# Side-chain swaps in a nanobody against a Moorena DUF4168 protein

An arginine projects from a helix, with an aspartate one turn behind it and a tyrosine one turn ahead. It marks the site on our target, a DUF4168 domain-containing protein from an unclassified Moorena. Nothing here is measured; structures and outcomes alike are computed predictions.

Target: MVGCSSSPDPDPTAAIPTVASSEVKSQELKNYAKAVLAIDQNRQGVYEDIQELTKDKDKIVPEINCTQVKTIAALRRNIRDLAVNYCNRSKTIAESHDLTISRFNSITVSAQSDQKLQRRIHNELVRLQQN

Starting nanobody: QVQLVESGGGLVQAGGSLRLSCAASESLSNFFVVGWFRQAPGPEREFVATILTVNGRTYYRNSVKGRFTISRDNAKNTVYLQMNNMKPEDTAVYYCAARRGFGLPWTSESAYWGQGTQVTVSS

The two are predicted to dock like this:
Amino acid sequence: MVGCSSSPDPDPTAAIPTVASSEVKSQELKNYAKAVLAIDQNRQGVYEDIQELTKDKDKIVPEINCTQVKTIAALRRNIRDLAVNYCNRSKTIAESHDLTISRFNSITVSAQSDQKLQRRIHNELVRLQQN
Amino acid sequence: QVQLVESGGGLVQAGGSLRLSCAASESLSNFFVVGWFRQAPGPEREFVATILTVNGRTYYRNSVKGRFTISRDNAKNTVYLQMNNMKPEDTAVYYCAARRGFGLPWTSESAYWGQGTQVTVSS
């Protein structure tokens, strides 16, 4: 979930529902892969901006996890603003590809533990890059 | 069981070069992203570089840009880190890591980690 704008009472232990590979149909898989490519490009730009703000003075460049609201809230203000903007834009991108934020996050989490789903996503991402 | 095996660490003089390898026990296409982290004396692992398996897009910690290059050989299921113009502050244990999913954190629960290889840069 790109939940930087979630409710005032974030649930840091909330589970993201998983989905089986067979429950992700061909068109939804294509939409997901398109969203991932668009979000990843934006994510890389945000990390470049964060590194410029820190100038590598800290050993740790914060990793943005839009589903963990407390880690976003703990960031310094100017870094937090970049992270919130990234999470809001990521939500918009997923929705523009006919995915709810919940569904996008469910596919994302499921791919970590479901090798068949991950392979299907990978193959679609490769196909989209062949232009 | 996923295994990531690092090799190529050792001692190098400042200004020198080393190339690290990370051999995966399965196809790199089974992961979304593979990367390198390092841990100097102290509590924190720091990001060094990542490569997306689908298109080879790379991302670097600013302090290594222009000196380090991440690359891959899909036929060998191997990811490399070429480290040039090395500095004493590059001294660390270097870890290979991989994730299957986009957007998850780099933790022991959400990523696969190698055992690490020591890199020491003498001044």
């Amino acid at each position: 979930m790109v939940g930087c704008s979630s409710s005032p009472d974030p649930d840091p232990t909330a589970a993201i529902p998983t989905v089986a590979s067979s429950e992700v149909k061909s068109q939804e898989l294509k939409n997901y892969a398109k969203a991932v490519l668009a979000i990843d490009q934006n994510r890389q730009g945000v990390y470049e901006d964060i590194q410029e703000l820190t100038k590598d003075k800290d050993k740790i460049v914060p990793e943005i996890n839009c589903t963990q609201v407390k880690t976003i809230a703990a960031l310094r203000r100017n870094i937090r603003d970049l992270a919130v903007n990234y999470c809001n834009r990521s939500k918009t991108i997923a929705e523009s590809h006919d995915l709810t934020i919940s569904r996008f996050n469910s596919i994302t989490v499921s791919a970590q533990s479901d090798q068949k789903l991950q392979r299907r996503i990978h193959n679609e991402l490769v196909r989209l890059q062949q232009n | 069981q996923v295994q990531l095996v690092e090799s190529g660490g050792g001692l190098v003089q400042a200004g020198g070069s080393l190339r690290l390898s990370c051999a995966a026990s399965e196809s790199l296409s089974n992961f979304f992203v593979v990367g390198w982290f390092r841990q100097a004396p102290g509590p924190e692992r720091e990001f060094v570089a990542t490569i997306l398996t689908v298109n080879g897009r790379t991302y670097y910690r600013n302090s290594v840009k222009g000196r380090f290059t991440i690359s891959r050989d899909n036929a060998k299921n191997t990811v490399y880190l070429q480290m040039n113009n090395m500095k004493p502050e590059d001294t660390a244990v270097y870890y290979c890591a991989a994730r299957r999913g986009f957007g998850l954190p780099w933790t022991s629960e959400s990523a696969y980690w190698g055992q690490g290889t020591q890199v020491t840069v003498s001044s």

Numbering runs sequentially along each chain, without an antibody scheme. Initially, the binder's F32 and V54 lie against target L125, its F102 meets that arginine, R43, and its R57 and R99 form salt bridges with target D40 and E63. Each mutant is compared with the parent sequence, the best design so far.

## S110T

S110T, in CDR3, is disfavored by the calculation. The serine has a backbone hydrogen bond with target Q112, whereas threonine keeps no steady contact. The nanobody shifts, and its F102 comes off target R43. The added methyl group may disturb how the loop sits.

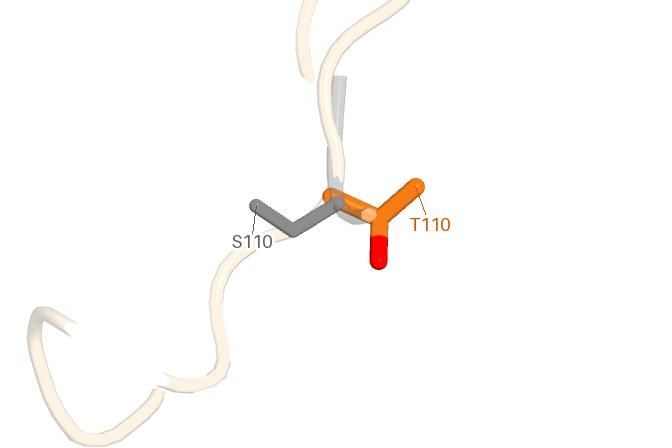
S110T with the old binder laid onto the new pose, old side chain gray and new orange; target residues, blue in other close-ups, are too distant to appear. The close-ups each come from a single predicted structure, whose polar contacts are dashed; the discussion ignores those that don't recur across predictions.

## R99V

The CDR3 swap R99V is predicted to be severely damaging. Arginine sits uncomfortably near target R43 but pairs with target E63. Valine removes both the repulsion and the salt bridge, and the nanobody can no longer be placed reliably, suggesting that the bridge is worth the cost.

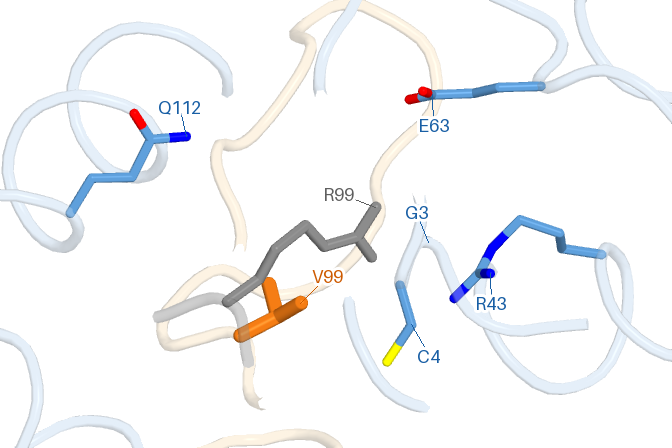
R99V with target R43, E63 and Q112.

## G101I

Computed binding goes up with G101I, also in CDR3. Glycine offers only a backbone hydrogen bond to target Q112; isoleucine instead rests against target A111 and Q118. Binder F32 gains contact with target D40 as binder R57 loses its salt bridge there. The newly covered surface probably outweighs the losses, and G101I is carried forward.

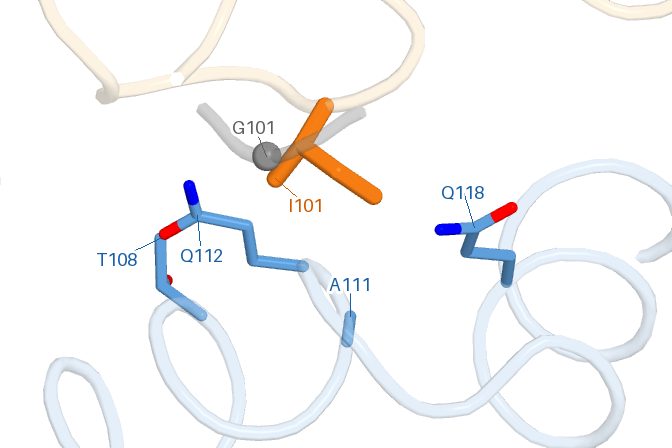
G101I among target T108, A111, Q112 and Q118.

## F102V

Next door, F102V scores far below the parent sequence. The phenylalanine ring spans the target's V2, V36, I39, D40 and F104. With valine, no dependable pose emerges. It is hydrophobic too, but presumably too short to fill this mostly nonpolar patch.

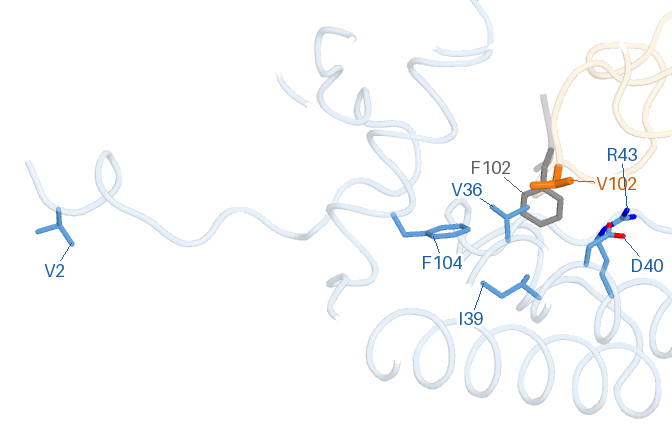
F102V beside target V36, I39, D40 and F104.

## N30Y

N30Y, in CDR1, is predicted to be neutral. Asparagine hydrogen-bonds to target R119, while tyrosine merely grazes target H122. Neither interaction seems to count for much, and the parent sequence stands.

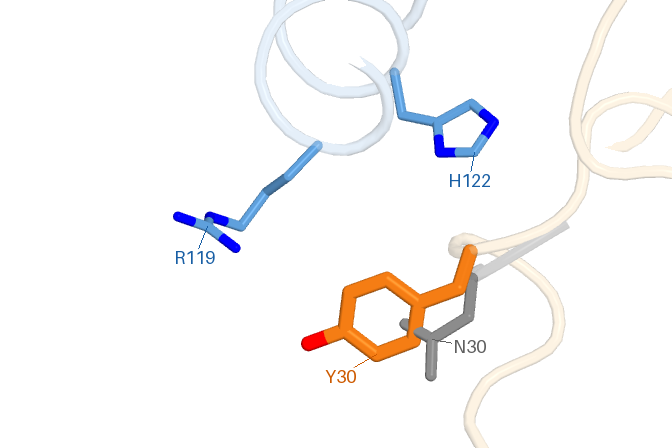
N30Y near target R119 and H122.

## R57F

The calculation disfavors R57F in CDR2. Arginine both leans on target Q41 and hydrogen-bonds to it. Phenylalanine finds no lasting partner, and binder N30 loses its bond to target R119. A rigid, nonpolar ring may be a poor match for this polar stretch of helix.

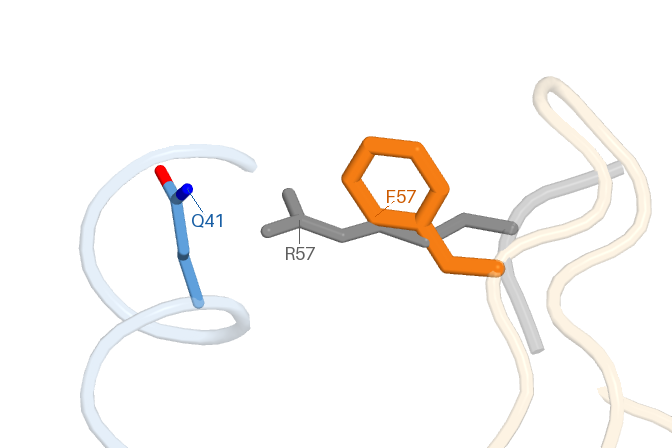
R57F next to target Q41.

## P105G

P105G, in CDR3, is predicted to be beneficial and joins the parent sequence. Both residues only brush target E63, so local contacts explain little. The pose shifts, however: framework F37 meets target Y47, and framework R45 replaces binder N62 in a backbone hydrogen bond with target Q51. Releasing proline's constraint plausibly lets the nanobody settle differently.

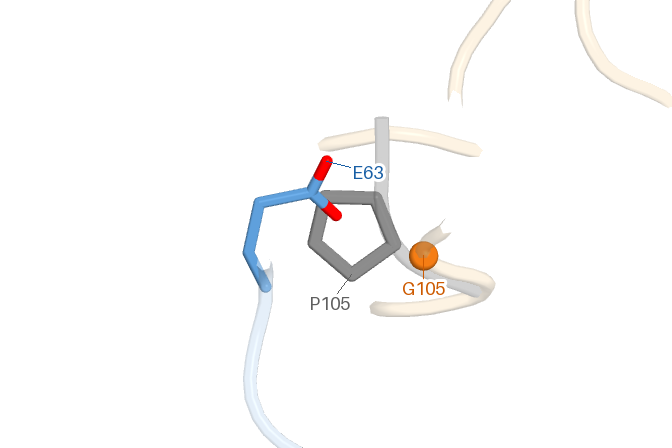
P105G near target E63, with the old binder laid onto the new pose.

## F32W

Computed binding drops sharply with F32W in CDR1. Tryptophan touches the same target residues as phenylalanine, V36, D40 and L125, so these contacts do not explain the fall. Farther away, binder R45 and F47 lose their backbone bonds with target Q51, hinting that the larger ring is accommodated at the framework's expense.

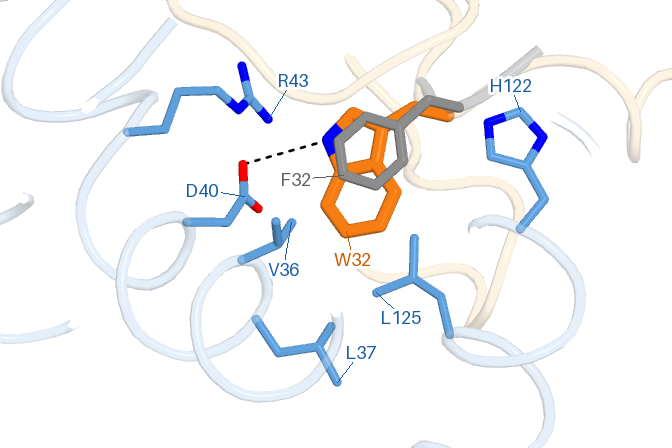
F32W with target V36, L37, D40 and L125.

## T107L

The CDR3 mutant T107L scores below the parent sequence. Threonine skims target V61 and E63, while leucine presses against target Y47 and E63 and adds a backbone bond to the latter. But the nanobody moves, separating its F37 from target Y47 and its R45 from target Q51. The local gain apparently costs better contacts elsewhere.

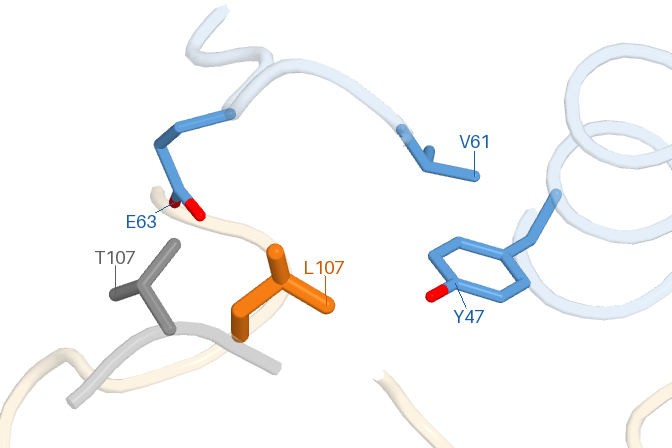
T107L beside target Y47, V61 and E63.

## F32D

Back in CDR1, F32D is predicted to be strongly deleterious. The ring's packing against target V36, D40 and L125 gives way to a hydrogen bond with target H122, and the pose shifts. A small carboxylate is probably a poor cover for nonpolar surface, and target D40 may repel it.

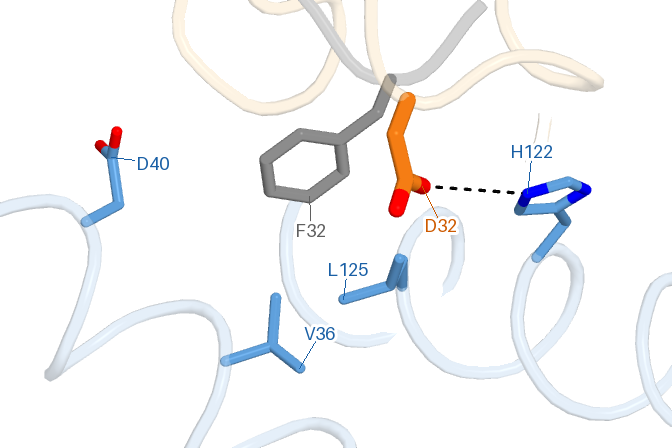
F32D among target V36, D40, H122 and L125.

## G103W

G103W, in CDR3, is heavily disfavored by the calculation. Glycine lightly touches target R43; tryptophan lies against target T108, V109 and Q112 instead. The nanobody is displaced, and its F37 and R45 let go of target Y47 and Q51. The parent pose likely has no room for such bulk.

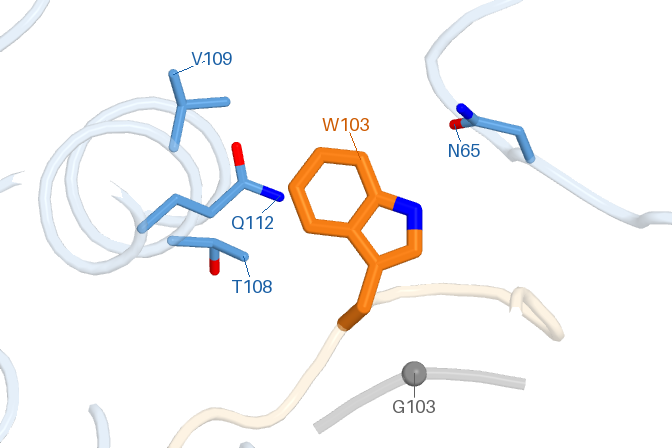
G103W with target T108, V109 and Q112.

## L104F

The CDR3 swap L104F is predicted to be advantageous and is kept. Leucine already sits among target R43, V46, Y47 and I64. Phenylalanine retains these, reaches target I50 and Y86, and adds backbone hydrogen bonds with target R43 and E63. The broader ring appears to fill this largely hydrophobic pocket more completely.

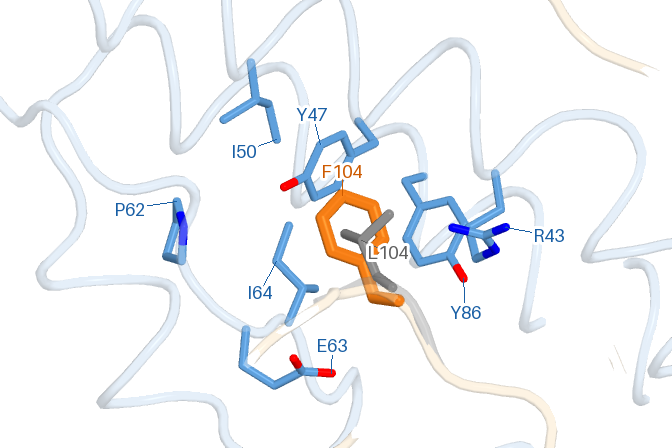
L104F among target R43, Y47, I50, I64 and Y86.

## V54T

With V54T in CDR2, computed binding goes down. Valine contacts target L125 and Q129, and the similarly shaped threonine contacts target H122, L125 and V126. Meanwhile binder T50, R57 and Y59 lose their packing against target Q44, Q41 and G45. A hydroxyl may suit this greasy spot poorly enough to unsettle the loop.

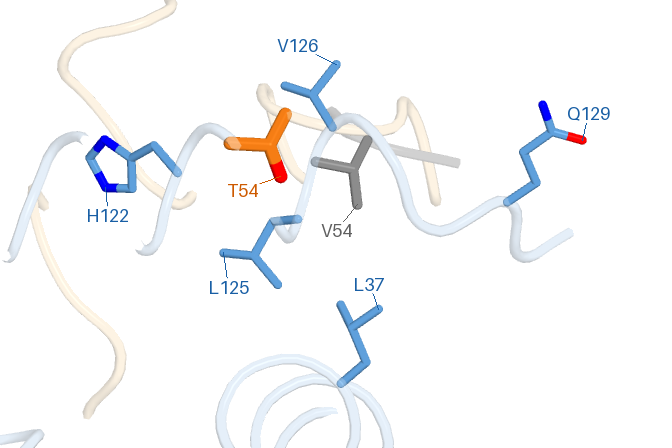
V54T near target H122, L125, V126 and Q129.

## I101R

I101R, in CDR3, is predicted to be deleterious. Isoleucine lies against target A111, Q112 and Q118. Arginine, in a different pose altogether, forms a salt bridge with target D40 and a hydrogen bond with target Q129. These attractive polar pairs seemingly cannot make up for the abandoned arrangement.

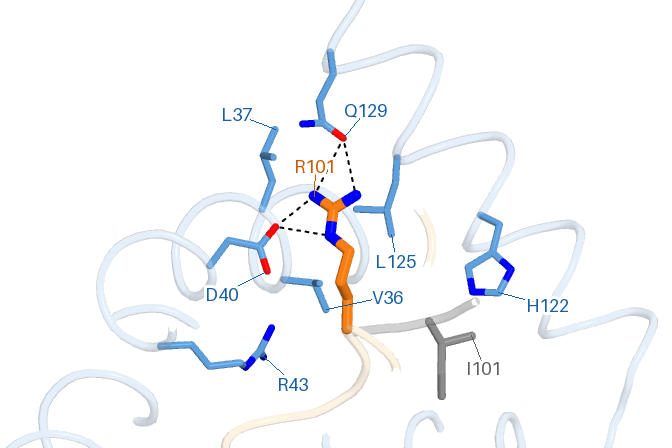
I101R with target D40, R43 and Q129.

## F32Q

The CDR1 mutant F32Q scores far below the parent sequence. Where phenylalanine covers target V36, D40 and L125, glutamine leaves the nanobody's placement uncertain. Since glutamine is uncharged, losing the ring looks costly even without any charge repulsion.

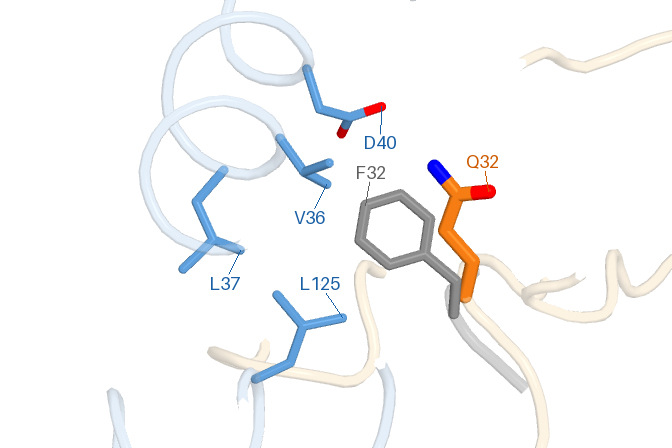
F32Q laid onto the earlier design's pose, with target V36, L37, D40 and L125.

## S110G

S110G is predicted to be tolerated, with no real gain, and is not retained. By now this CDR3 serine only grazes target E63, having lost its early bond to target Q112. Glycine makes no steady contact, so there appears to be little to lose by trimming the side chain.

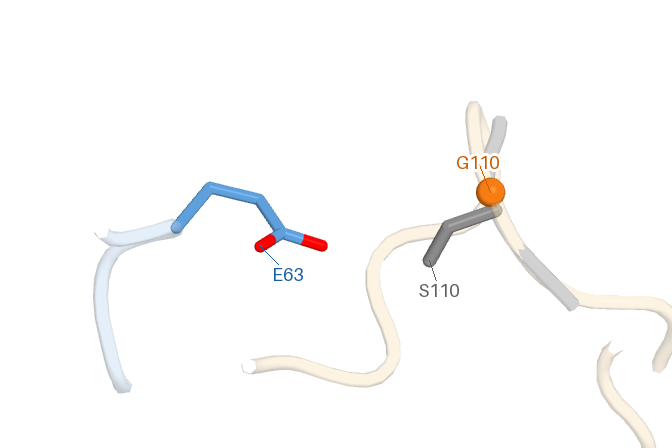
S110G near target E63.

## F104G

Computed binding falls steeply with F104G in CDR3. The binder gives up the pocket around target V46, Y47, I50, I64 and Y86, and glycine is left just brushing target Q112 in a shifted pose. Framework F37 and R45 also lose their contacts, which suggests that the ring holds the wider interface in register.

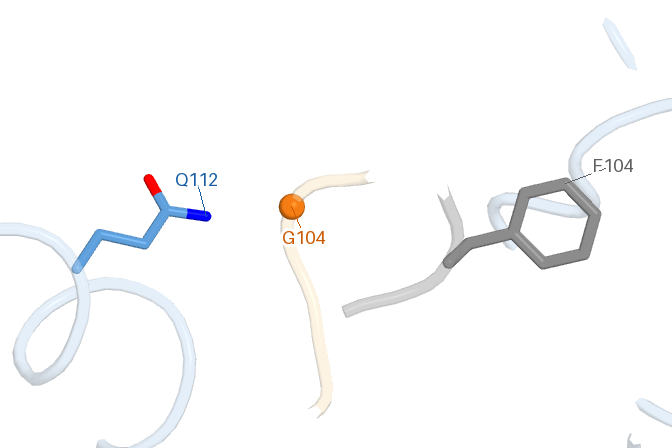
F104G near target Q112, with the old binder laid onto the new pose.

## R57N

R57N, in CDR2, scores level with the parent sequence and is not carried forward. Arginine now bonds to the backbone of target L37, pairs with target D40 and rests on target Q41. Asparagine keeps none of this. Perhaps those interactions only just repay the cost of desolvating and ordering a long, charged side chain.

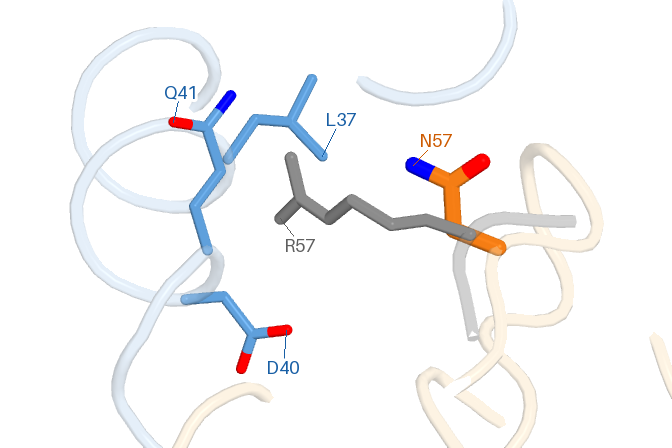
R57N beside target L37, D40 and Q41.

## G101I+P105G+L104F

The best design carries G101I+P105G+L104F, all in CDR3, and its predicted binding is far better than the starting nanobody's, with a confidently modelled interface.

Final sequence: QVQLVESGGGLVQAGGSLRLSCAASESLSNFFVVGWFRQAPGPEREFVATILTVNGRTYYRNSVKGRFTISRDNAKNTVYLQMNNMKPEDTAVYYCAARRIFGFGWTSESAYWGQGTQVTVSS

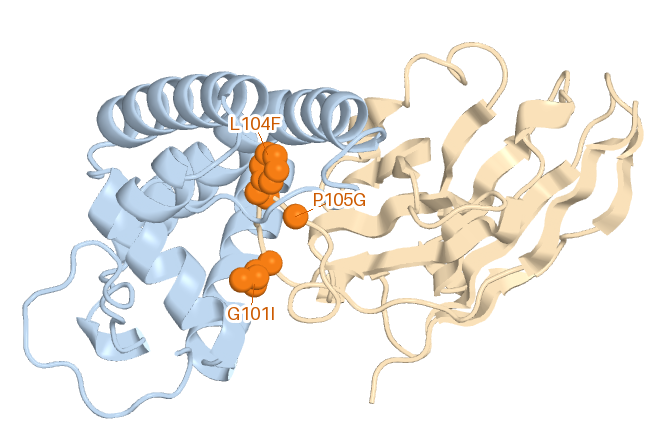
The whole final complex, target pale blue and binder pale orange, with side chains that differ from the start as orange spheres.

## What this target wants

The predictions favor an interface carried by phenylalanines: binder F32 against target V36 and L125, binder F102 against target V36, I39 and F104, and binder F104 in the pocket lined by target Y47, I50, I64 and Y86. Every smaller or polar replacement tried at these positions is costly, as is tryptophan at 32.

Around them, the calculation prefers a binder with aliphatic side chains at 54 and 101 and glycines at 103 and 105, where the backbone bonds to target R43 and E63. It also favors keeping binder R99, although that position is tested only in the starting pose. Binder positions 30, 57 and 110 allow some change, though not phenylalanine at 57 or threonine at 110. Finally, the predictions argue against added bulk at 103 or 107, which wins local contacts while drawing the framework away from target Y47 and Q51.